The target is an HNH endonuclease from Eubacteriales, possibly a single domain of the full protein. Enzymes of this family cut nucleic acids.

Target sequence: MEENKEAIREFYATCAFPKEGKKKKKKKKQNGWKGKAHRRCRYTGRTCAERHELFYGSGKHQISIDLGFQVDLCPPIHRLFHGIVGKADLEALNVPGMFPDPKKWAAKEVEELRQGCQESWEAKQTELGITPEEARARWIELIGRSYL

The binder is a 68-residue minibinder, which starts as: SRLRRAIERIVEEALRRMSPEEVADFLRRLYAELGPEKMPESLRQAIYLRVVGHFPGSPPDLSFLFAQ

This is the structural model for those sequences.
């Protein structure tokens, strides 16, 4: 909602952050499987993150690649997103006291990321003149359900 | 969500410019302002991971993010 955006804007305006530098032009890359030095984990900030597709099964893996529905994850988080709970991974993340249920957290984060993909994709459709109702219908046809 | 992305962006900026103690103070003020409805538990857990990942040798005390 507009109120949440305004509250963050007001808080940000009171912070003594210098102005950000200019954004550099970047080329998209489609090689997602290996960790790359320039890819940072969304959650830990560690480099050499592995690229994870957010929608898979029934041909959705290629759709995720083609449309960029992807997130970069360090290997311990990437395994957790696949439902693999390893004691060594949790220790490497230094999380045992903060995450009583790491699988539940990961599932909630996957849901949040999927919702973001849908929001962004539908917004692009409406910018092209497609009604919100038709954008939603096209999303469901493409992905199989709505996350919103 | 737009709010979540805005929060994450502000946290990234703070990490680039602040010491661990300053980040903890910043997050305390941010959470006090926004509250648990605007900063749900899963987001607070994500922020924790990010801060610990940024300061691996000297992570600040972020226990206030998880107090009732």
């Amino acid at each position: 909602m507009e109120e949440n955006k305004e509250a963050i804007r007001e808080f940000y305006a009171t912070c003594a952050f210098p102005k950000e530098g200019k954004k550099k032009k970047k080329k998209k890359k489609q090689n997602g499987w290996k960790g790359k030095a320039h890819r940072r984990c969304r959650y830990t900030g560690r480099t050499c993150a592995e690229r994870h597709e957010l929608f898979y099964g029934s041909g959705k893996h290629q759709i995720s690649i083609d449309l960029g529905f992807q997130v970069d994850l360090c290997p311990p988080i990437h395994r957790l997103f696949h439902g693999i709970v390893g004691k060594a991974d949790l220790e490497a993340l230094n999380v045992p006291g903060m995450f009583p249920d790491p699988k539940k957290w990961a599932a909630k984060e996957v849901e949040e990321l999927r919702q973001g993909c849908q929001e962004s994709w539908e917004a692009k459709q409406t910018e092209l003149g497609i009604t919100p109702e038709e954008a939603r219908a096209r999303w469901i046809e493409l992905i199989g359900r709505s996350y919103l | 969500s737009r709010l979540r992305r805005a929060i994450e962006r502000i946290v990234e900026e703070a990490l680039r410019r602040m010491s661990p103690e300053e980040v903890a103070d910043f997050l305390r003020r941010l959470y006090a302002e926004l509250g648990p409805e605007k900063m749900p538990e899963s987001l607070r857990q994500a922020i924790y991971l990010r801060v610990v990942g940024h300061f691996p040798g000297s992570p600040p005390d972020l226990s206030f993010l998880f107090a009732q």

The target's site includes a loop running from Arg42 to Arg46, a nonpolar patch around Val95, Met98 and Phe99, and a helix bearing Trp105, Lys108, Glu109 and Glu112. The binder faces it with its first and third helices and its C-terminal loop. All structures and outcomes here come from comparing computed models, and none is measured. Mutations always refer to the binder, and each trial is made on, and compared with, the best design so far, called the reference.

Trial 1 is L49E. Leu49, in the binder's third helix, rests against the target's Tyr43, Val95, Phe99 and Trp105. The variant is expected to be a much weaker binder, and it cannot be placed reliably on the target. The likely reason is that a carboxylate among these nonpolar side chains gives up its water with little to compensate.

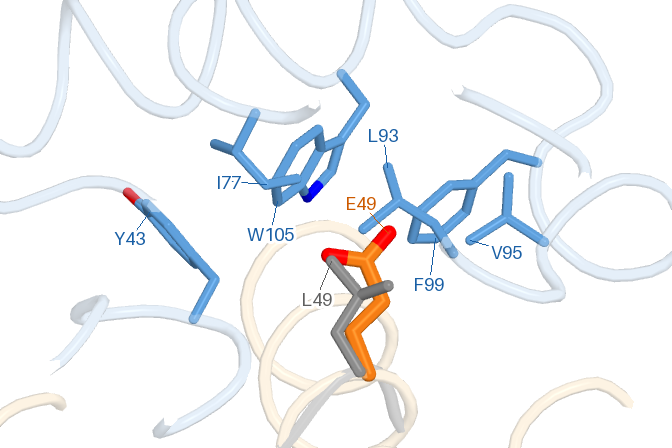
L49E beside target Tyr43, Val95, Phe99 and Trp105, with the old side chain gray, the new one orange and the target's residues blue. Only one of the repeated predictions is pictured each time, with dashes for its possible hydrogen bonds; the discussion ignores those that don't recur across predictions.

Trial 2 combines F26L/L34F/R50N. The binder's Phe26 and Leu34, in the second helix, make no lasting target contact, while its Arg50 lies against the target's Tyr43 and shares a backbone-to-backbone hydrogen bond with it. A much weaker binder is expected. Asn50 keeps the bond but loses the packing, perhaps because it is too short. The other two mutations could also contribute by disturbing the binder's fold.

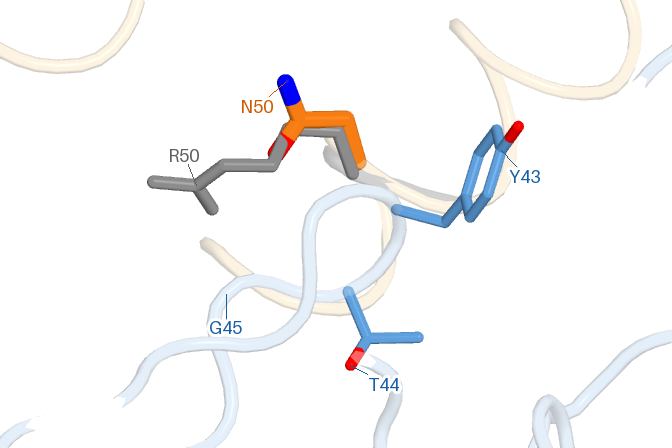
R50N with target Tyr43, Thr44 and Gly45.

Trial 3 makes E8R/R17A/L34V. Of the three binder residues, only Glu8 engages the target, through a salt bridge from the first helix to Arg42. Predicted binding is about the same. Arg8 sits against the target's Arg42 and hydrogen-bonds to its backbone, despite their like charges, and the binder repositions, losing contacts with Val95 and the Met98 backbone. The original salt bridge appears replaceable, at least in this combination.

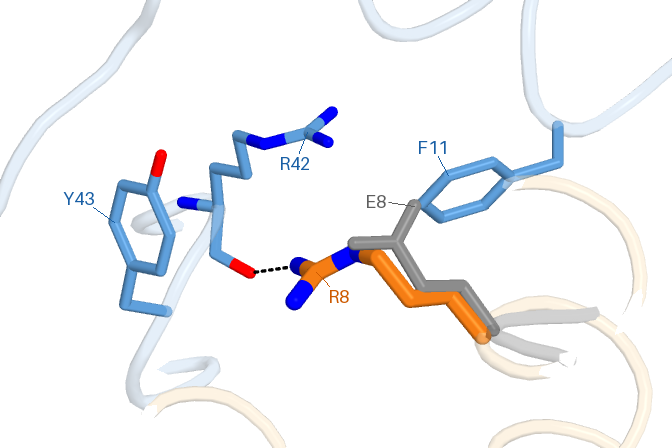
E8R with target Phe11, Arg42 and Tyr43.

Trial 4 tests R2M/I10V/A46E. The binder's Arg2 and Ile10 have no regular target partner, and its Ala46, in the third helix, touches the target's Tyr43. The variant is expected to bind about as well as the reference. Glu46 lands near the like-charged target Glu109, and the binder moves, breaking its salt bridges to Glu109 and Arg42. New contacts with the target's Met1, Ile8, Tyr12, Phe99 and Pro100 may offset those losses.

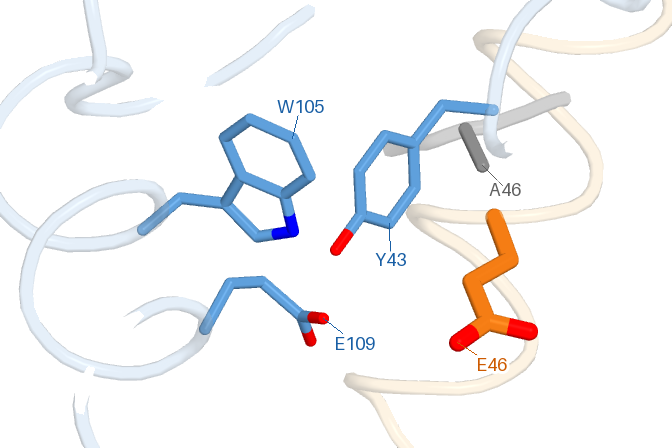
A46E with target Tyr43, Trp105 and Glu109.

Trial 5 introduces R5P/S42E/Y48F. The binder's Arg5 only grazes the target's Glu119. Its Ser42 meets Lys108 and hydrogen-bonds to Trp105 and Glu109, while its Tyr48 lies against Met98 and bonds to the Asn94 backbone. This design is expected to be a far weaker binder, with no dependable placement. Each mutation is a suspect: proline disrupts helices, glutamate could repel the target's Glu109, and phenylalanine lacks tyrosine's hydrogen-bonding hydroxyl.

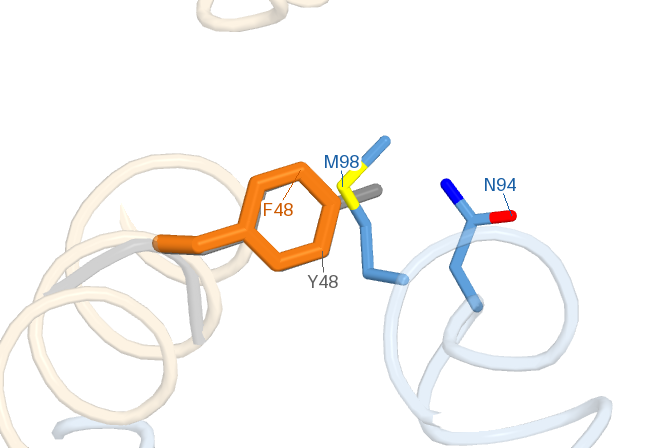
Y48F with target Asn94 and Met98.

Trial 6 brings together L3M/R5N/K38R. The binder's Leu3, in the first helix, and Lys38, in a loop, have no consistent target contact, and its Arg5 has only that faint brush with Glu119. The variant is expected to be a stronger binder and becomes the reference. None of the new side chains holds the target, but the binder's Arg4 gains a salt bridge to Glu112. The benefit may be indirect, and cannot be assigned to one mutation.

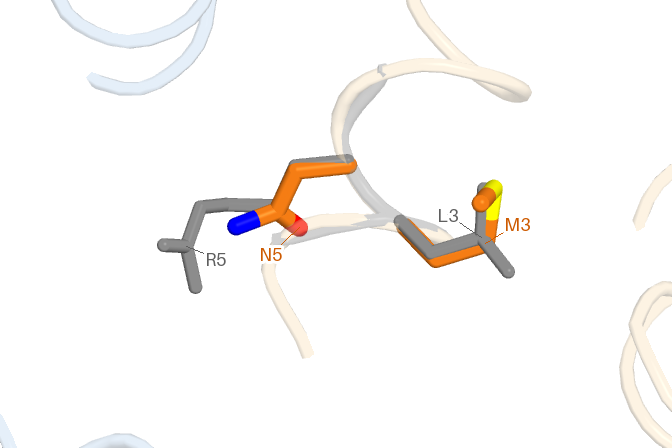
R5N and L3M, with no target residue near enough to be drawn.

Trial 7 is S42Q alone. In the current reference, the binder's Ser42 makes just a hydrogen bond from its backbone to the target's Trp105. A stronger binder is expected, and the mutation is carried forward. Gln42 retains that bond, adds bonds to the Trp105 backbone and Glu109, and lies along Trp105, Lys108 and Glu109. A longer, neutral amide seems well suited to reaching this helix. As the binder resettles, its Arg50 also gains contact with the target's Thr44 and Gly45, although Ala46 and Val52 each lose a contact.

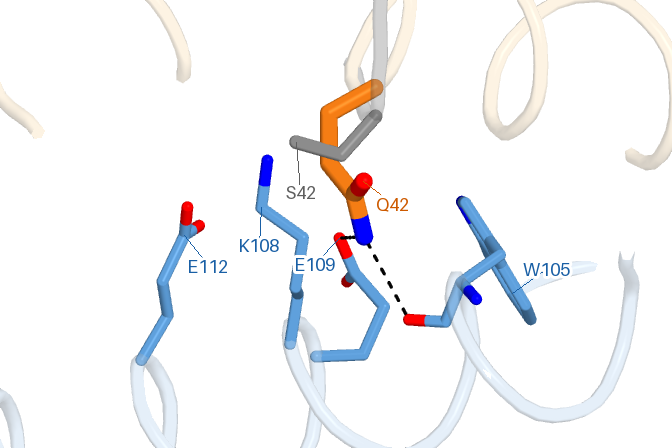
S42Q with target Trp105, Lys108, Glu109 and Glu112.

Trial 8 makes S63D in the binder's C-terminal loop, where Ser63 only skims the target's Met98. The result is expected to be a much weaker binder, and its position on the target is uncertain. So light a contact does not explain the loss. A charge may be unwelcome beside the nonpolar patch, or aspartate may reshape the loop.

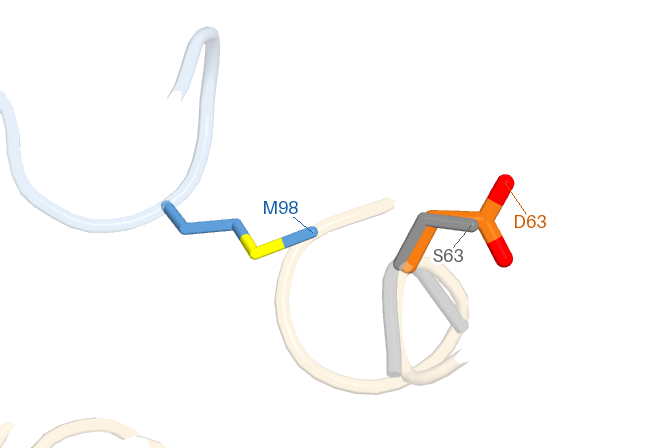
S63D with target Met98.

Trial 9 combines A46L/Y48R/L62A. The binder's Ala46 is now at the edge of contact with the target's Tyr43 and Trp105, its Tyr48 leans on Met98, and its Leu62 just brushes Met98. Again a far weaker binder is expected, and no trustworthy arrangement emerges. Crowding at position 46, a charge beside Met98 and lost support for the binder's loop are all plausible causes that this trial cannot separate.

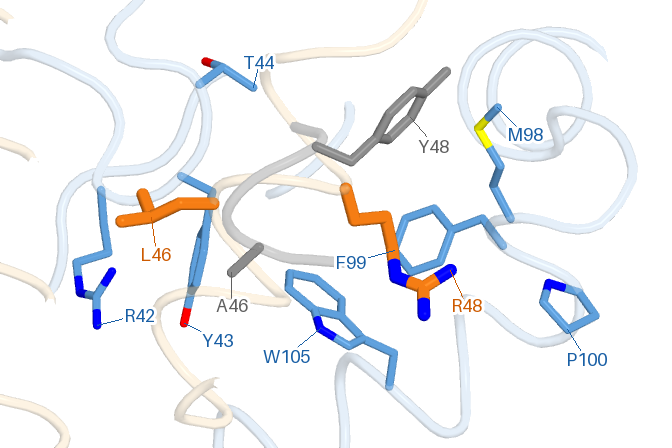
Y48R and A46L with target residues including Tyr43, Met98, Phe99 and Trp105.

Trial 10 tests Q42S/R50K/G53A. The binder's Gln42 grips the target's Trp105 helix, its Arg50 runs along Tyr43, Thr44 and Gly45, and its Gly53 backbone bonds to Arg46. The variant is expected to be a much weaker binder. Ser42 reaches Lys108 and Glu109 but has less contact with Trp105. Lys50 keeps Tyr43 and bonds to the target's Arg42 backbone, yet leaves Thr44 and Gly45, while Ala53 trades the Arg46 bond for contact with Thr44. Undoing S42Q probably accounts for part of the loss.

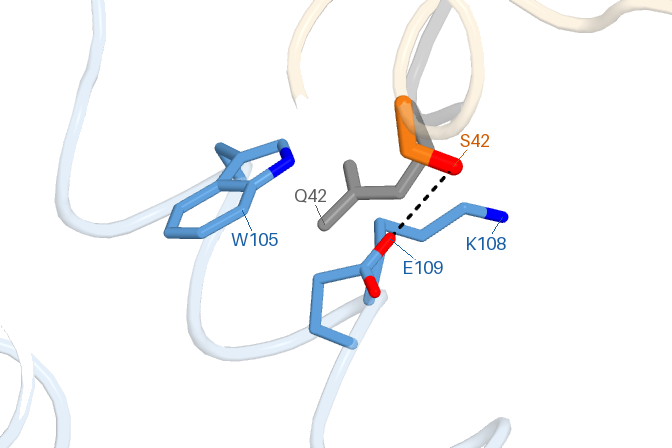
Q42S with target Trp105, Lys108 and Glu109.

Trial 11 is L49F, at a binder leucine now touching the target's Tyr43, Phe99 and Trp105. Expected binding is essentially unchanged, so leucine stays. Phe49 keeps those neighbors and also reaches Ile77, Leu93 and Val95, while the binder's Tyr48 moves from Met98 to Pro96. Taken with L49E, this suggests that the pocket needs nonpolar character and tolerates extra bulk without rewarding it.

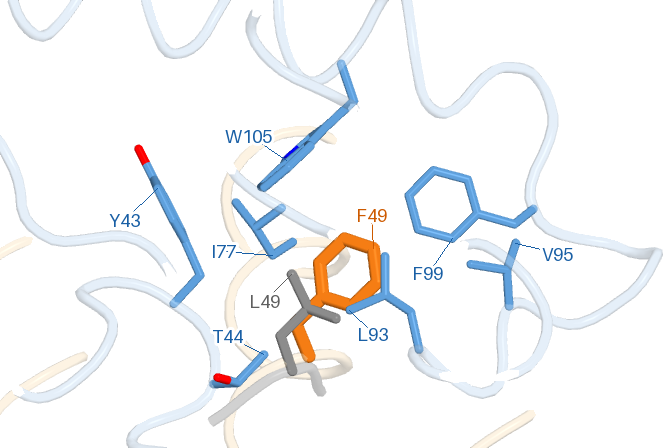
L49F with target Tyr43, Ile77, Leu93, Val95, Phe99 and Trp105.

Trial 12 makes R50Q. The binder's Arg50 lies along the target's Tyr43, Thr44 and Gly45 and has hydrogen bonds to the backbone of the first two. The variant is expected to be a weaker binder. Gln50 hardly reaches Tyr43, and the displaced binder also loses the bond from its Gly53 to the target's Arg46. Arginine's length and flat guanidinium group probably cover this loop better than an amide can.

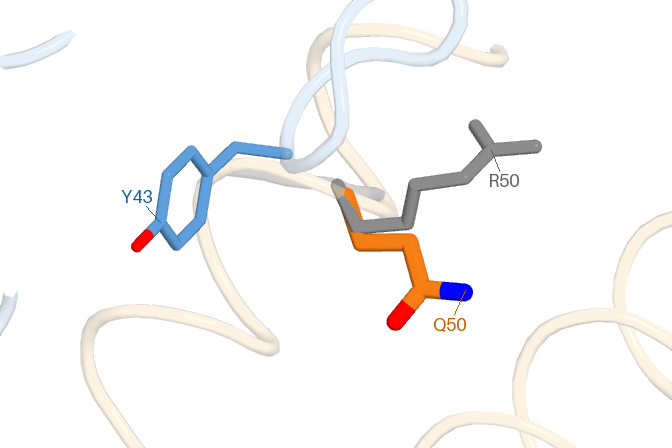
R50Q with target Tyr43.

Trial 13 introduces Q45M/Y48L/A67E. The binder's Gln45 sits against the target's Phe99 and Trp105 and bonds to the Met98 backbone. Its Tyr48 touches Met98, and its Ala67, in the terminal loop, has no persistent partner. This design is expected to be a stronger binder and becomes the reference. Met45 keeps both aromatic neighbors without the hydrogen bond, Leu48 contacts Val95 as well as Met98, and Glu67 stays free of the target. Flexible, nonpolar side chains plausibly suit this patch, though the binder also shifts and no mutation is tested separately.

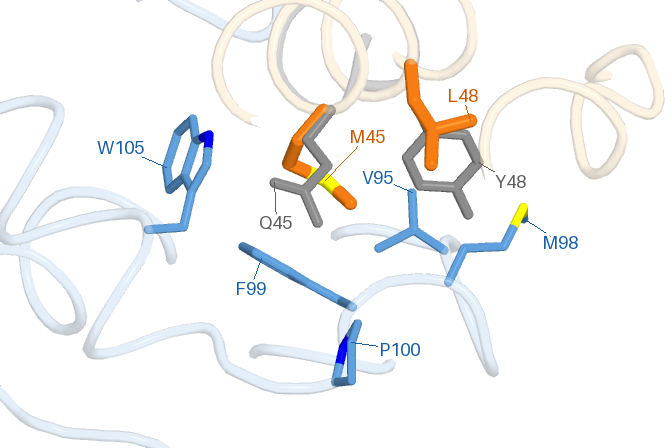
Q45M and Y48L with target Val95, Met98, Phe99, Pro100 and Trp105.

Trial 14 applies R50Q to this new reference, in which the binder's Arg50 contacts the target's Tyr43 and Gly45 and shares a backbone bond with Tyr43. Once more, a weaker binder is expected. Gln50 preserves the bond but loses the packing, which points to the arginine side chain as a contributor in its own right.

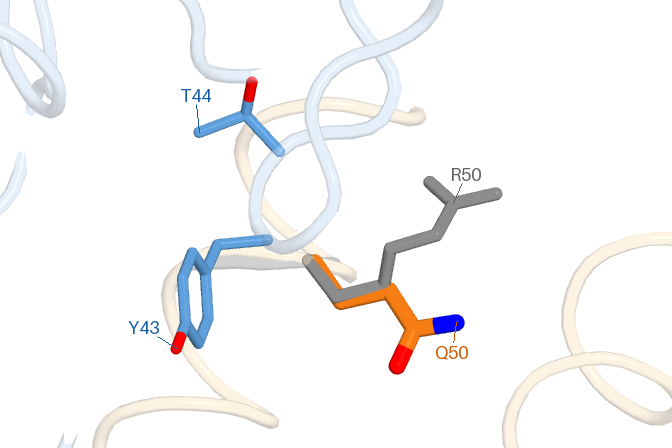
R50Q with target Tyr43 and Thr44.

Trial 15 combines Q42Y/M45F/L48F. The binder's Gln42 engages the target's Trp105, Lys108 and Glu109, its Met45 meets Phe99 and Trp105, and its Leu48 meets Val95 and Met98. A much weaker binder is expected. Tyr42 bonds to Glu112 instead of Glu109, Phe45 adds Val95 and Met98, and Phe48 retains only Val95. The binder's Arg4 loses its salt bridge to Glu112, and its Leu49 and Arg50 lose contacts too. Together, the rigid rings may prevent the neighboring residues from seating well.

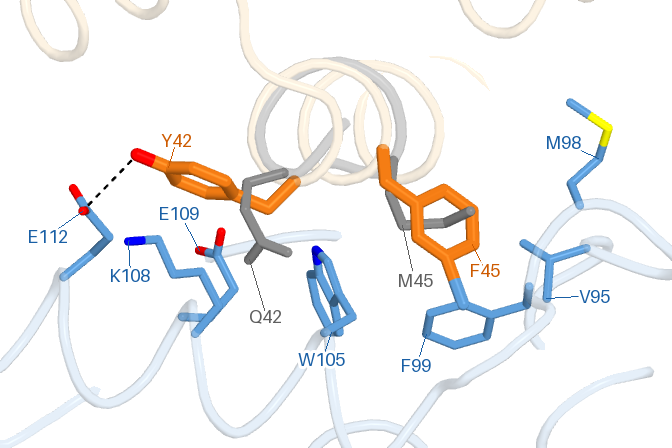
Q42Y and M45F with target Val95, Met98, Phe99, Trp105, Lys108, Glu109 and Glu112.

Trial 16 is R4M. The binder's Arg4 forms salt bridges with the target's Glu109 and Glu112, while lying near the like-charged Arg42. The variant is expected to be a far weaker binder. Met4 finds no stable partner, and the binder slips, losing the salt bridge at its Glu8 and the contacts of its Ala46 and Phe66. The positive charge probably helps anchor the first helix in this arrangement.

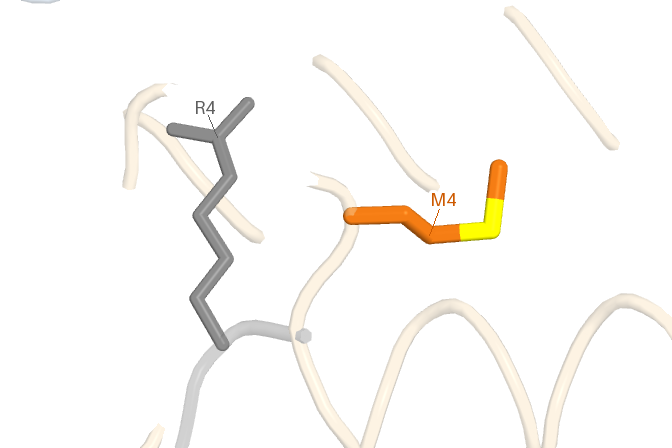
R4M, with no target residue close enough to be shown.

The best design overall comes from trial 13 and carries L3M/R5N/K38R/S42Q/Q45M/Y48L/A67E. It is expected to be a much stronger binder than the starting design, and its interface is modelled with confidence.

Its sequence is: SRMRNAIERIVEEALRRMSPEEVADFLRRLYAELGPERMPEQLRMAILLRVVGHFPGSPPDLSFLFEQ

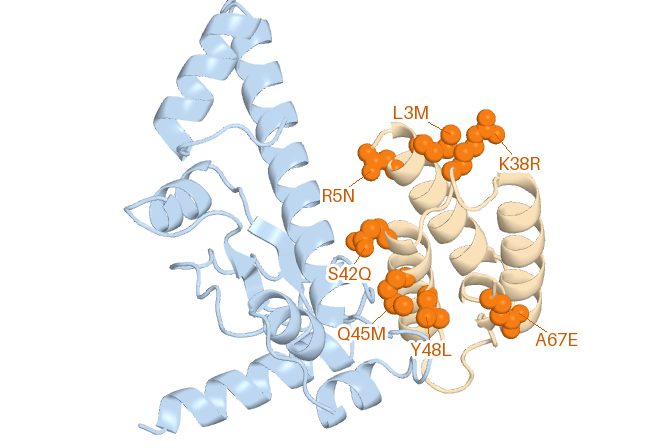
The whole final complex, with the target pale blue, the binder pale orange and the side chains that differ from the start as orange spheres.

For this target, the predictions favor a nonpolar center with polar anchors around it. Binder position 49 wants leucine or phenylalanine against the target's Tyr43, Val95 and Trp105. Methionine at 45 and leucine at 48, favored as part of a group of mutations, extend that cover over Phe99 and Met98. Around this center, the models prefer arginine at 4 for the target's Glu109 and Glu112, glutamine at 42 for the Trp105 helix, and arginine at 50 along the Tyr43 loop. The salt bridge from binder position 8 appears more negotiable.

The predictions argue against a negative charge at binder position 49 or 63, methionine in place of Arg4, a shorter side chain at 50, and aromatic rings at 42, 45 and 48 all at once. They favor side chains that match the local chemistry and leave neighboring anchors in place over those that simply touch more of the target.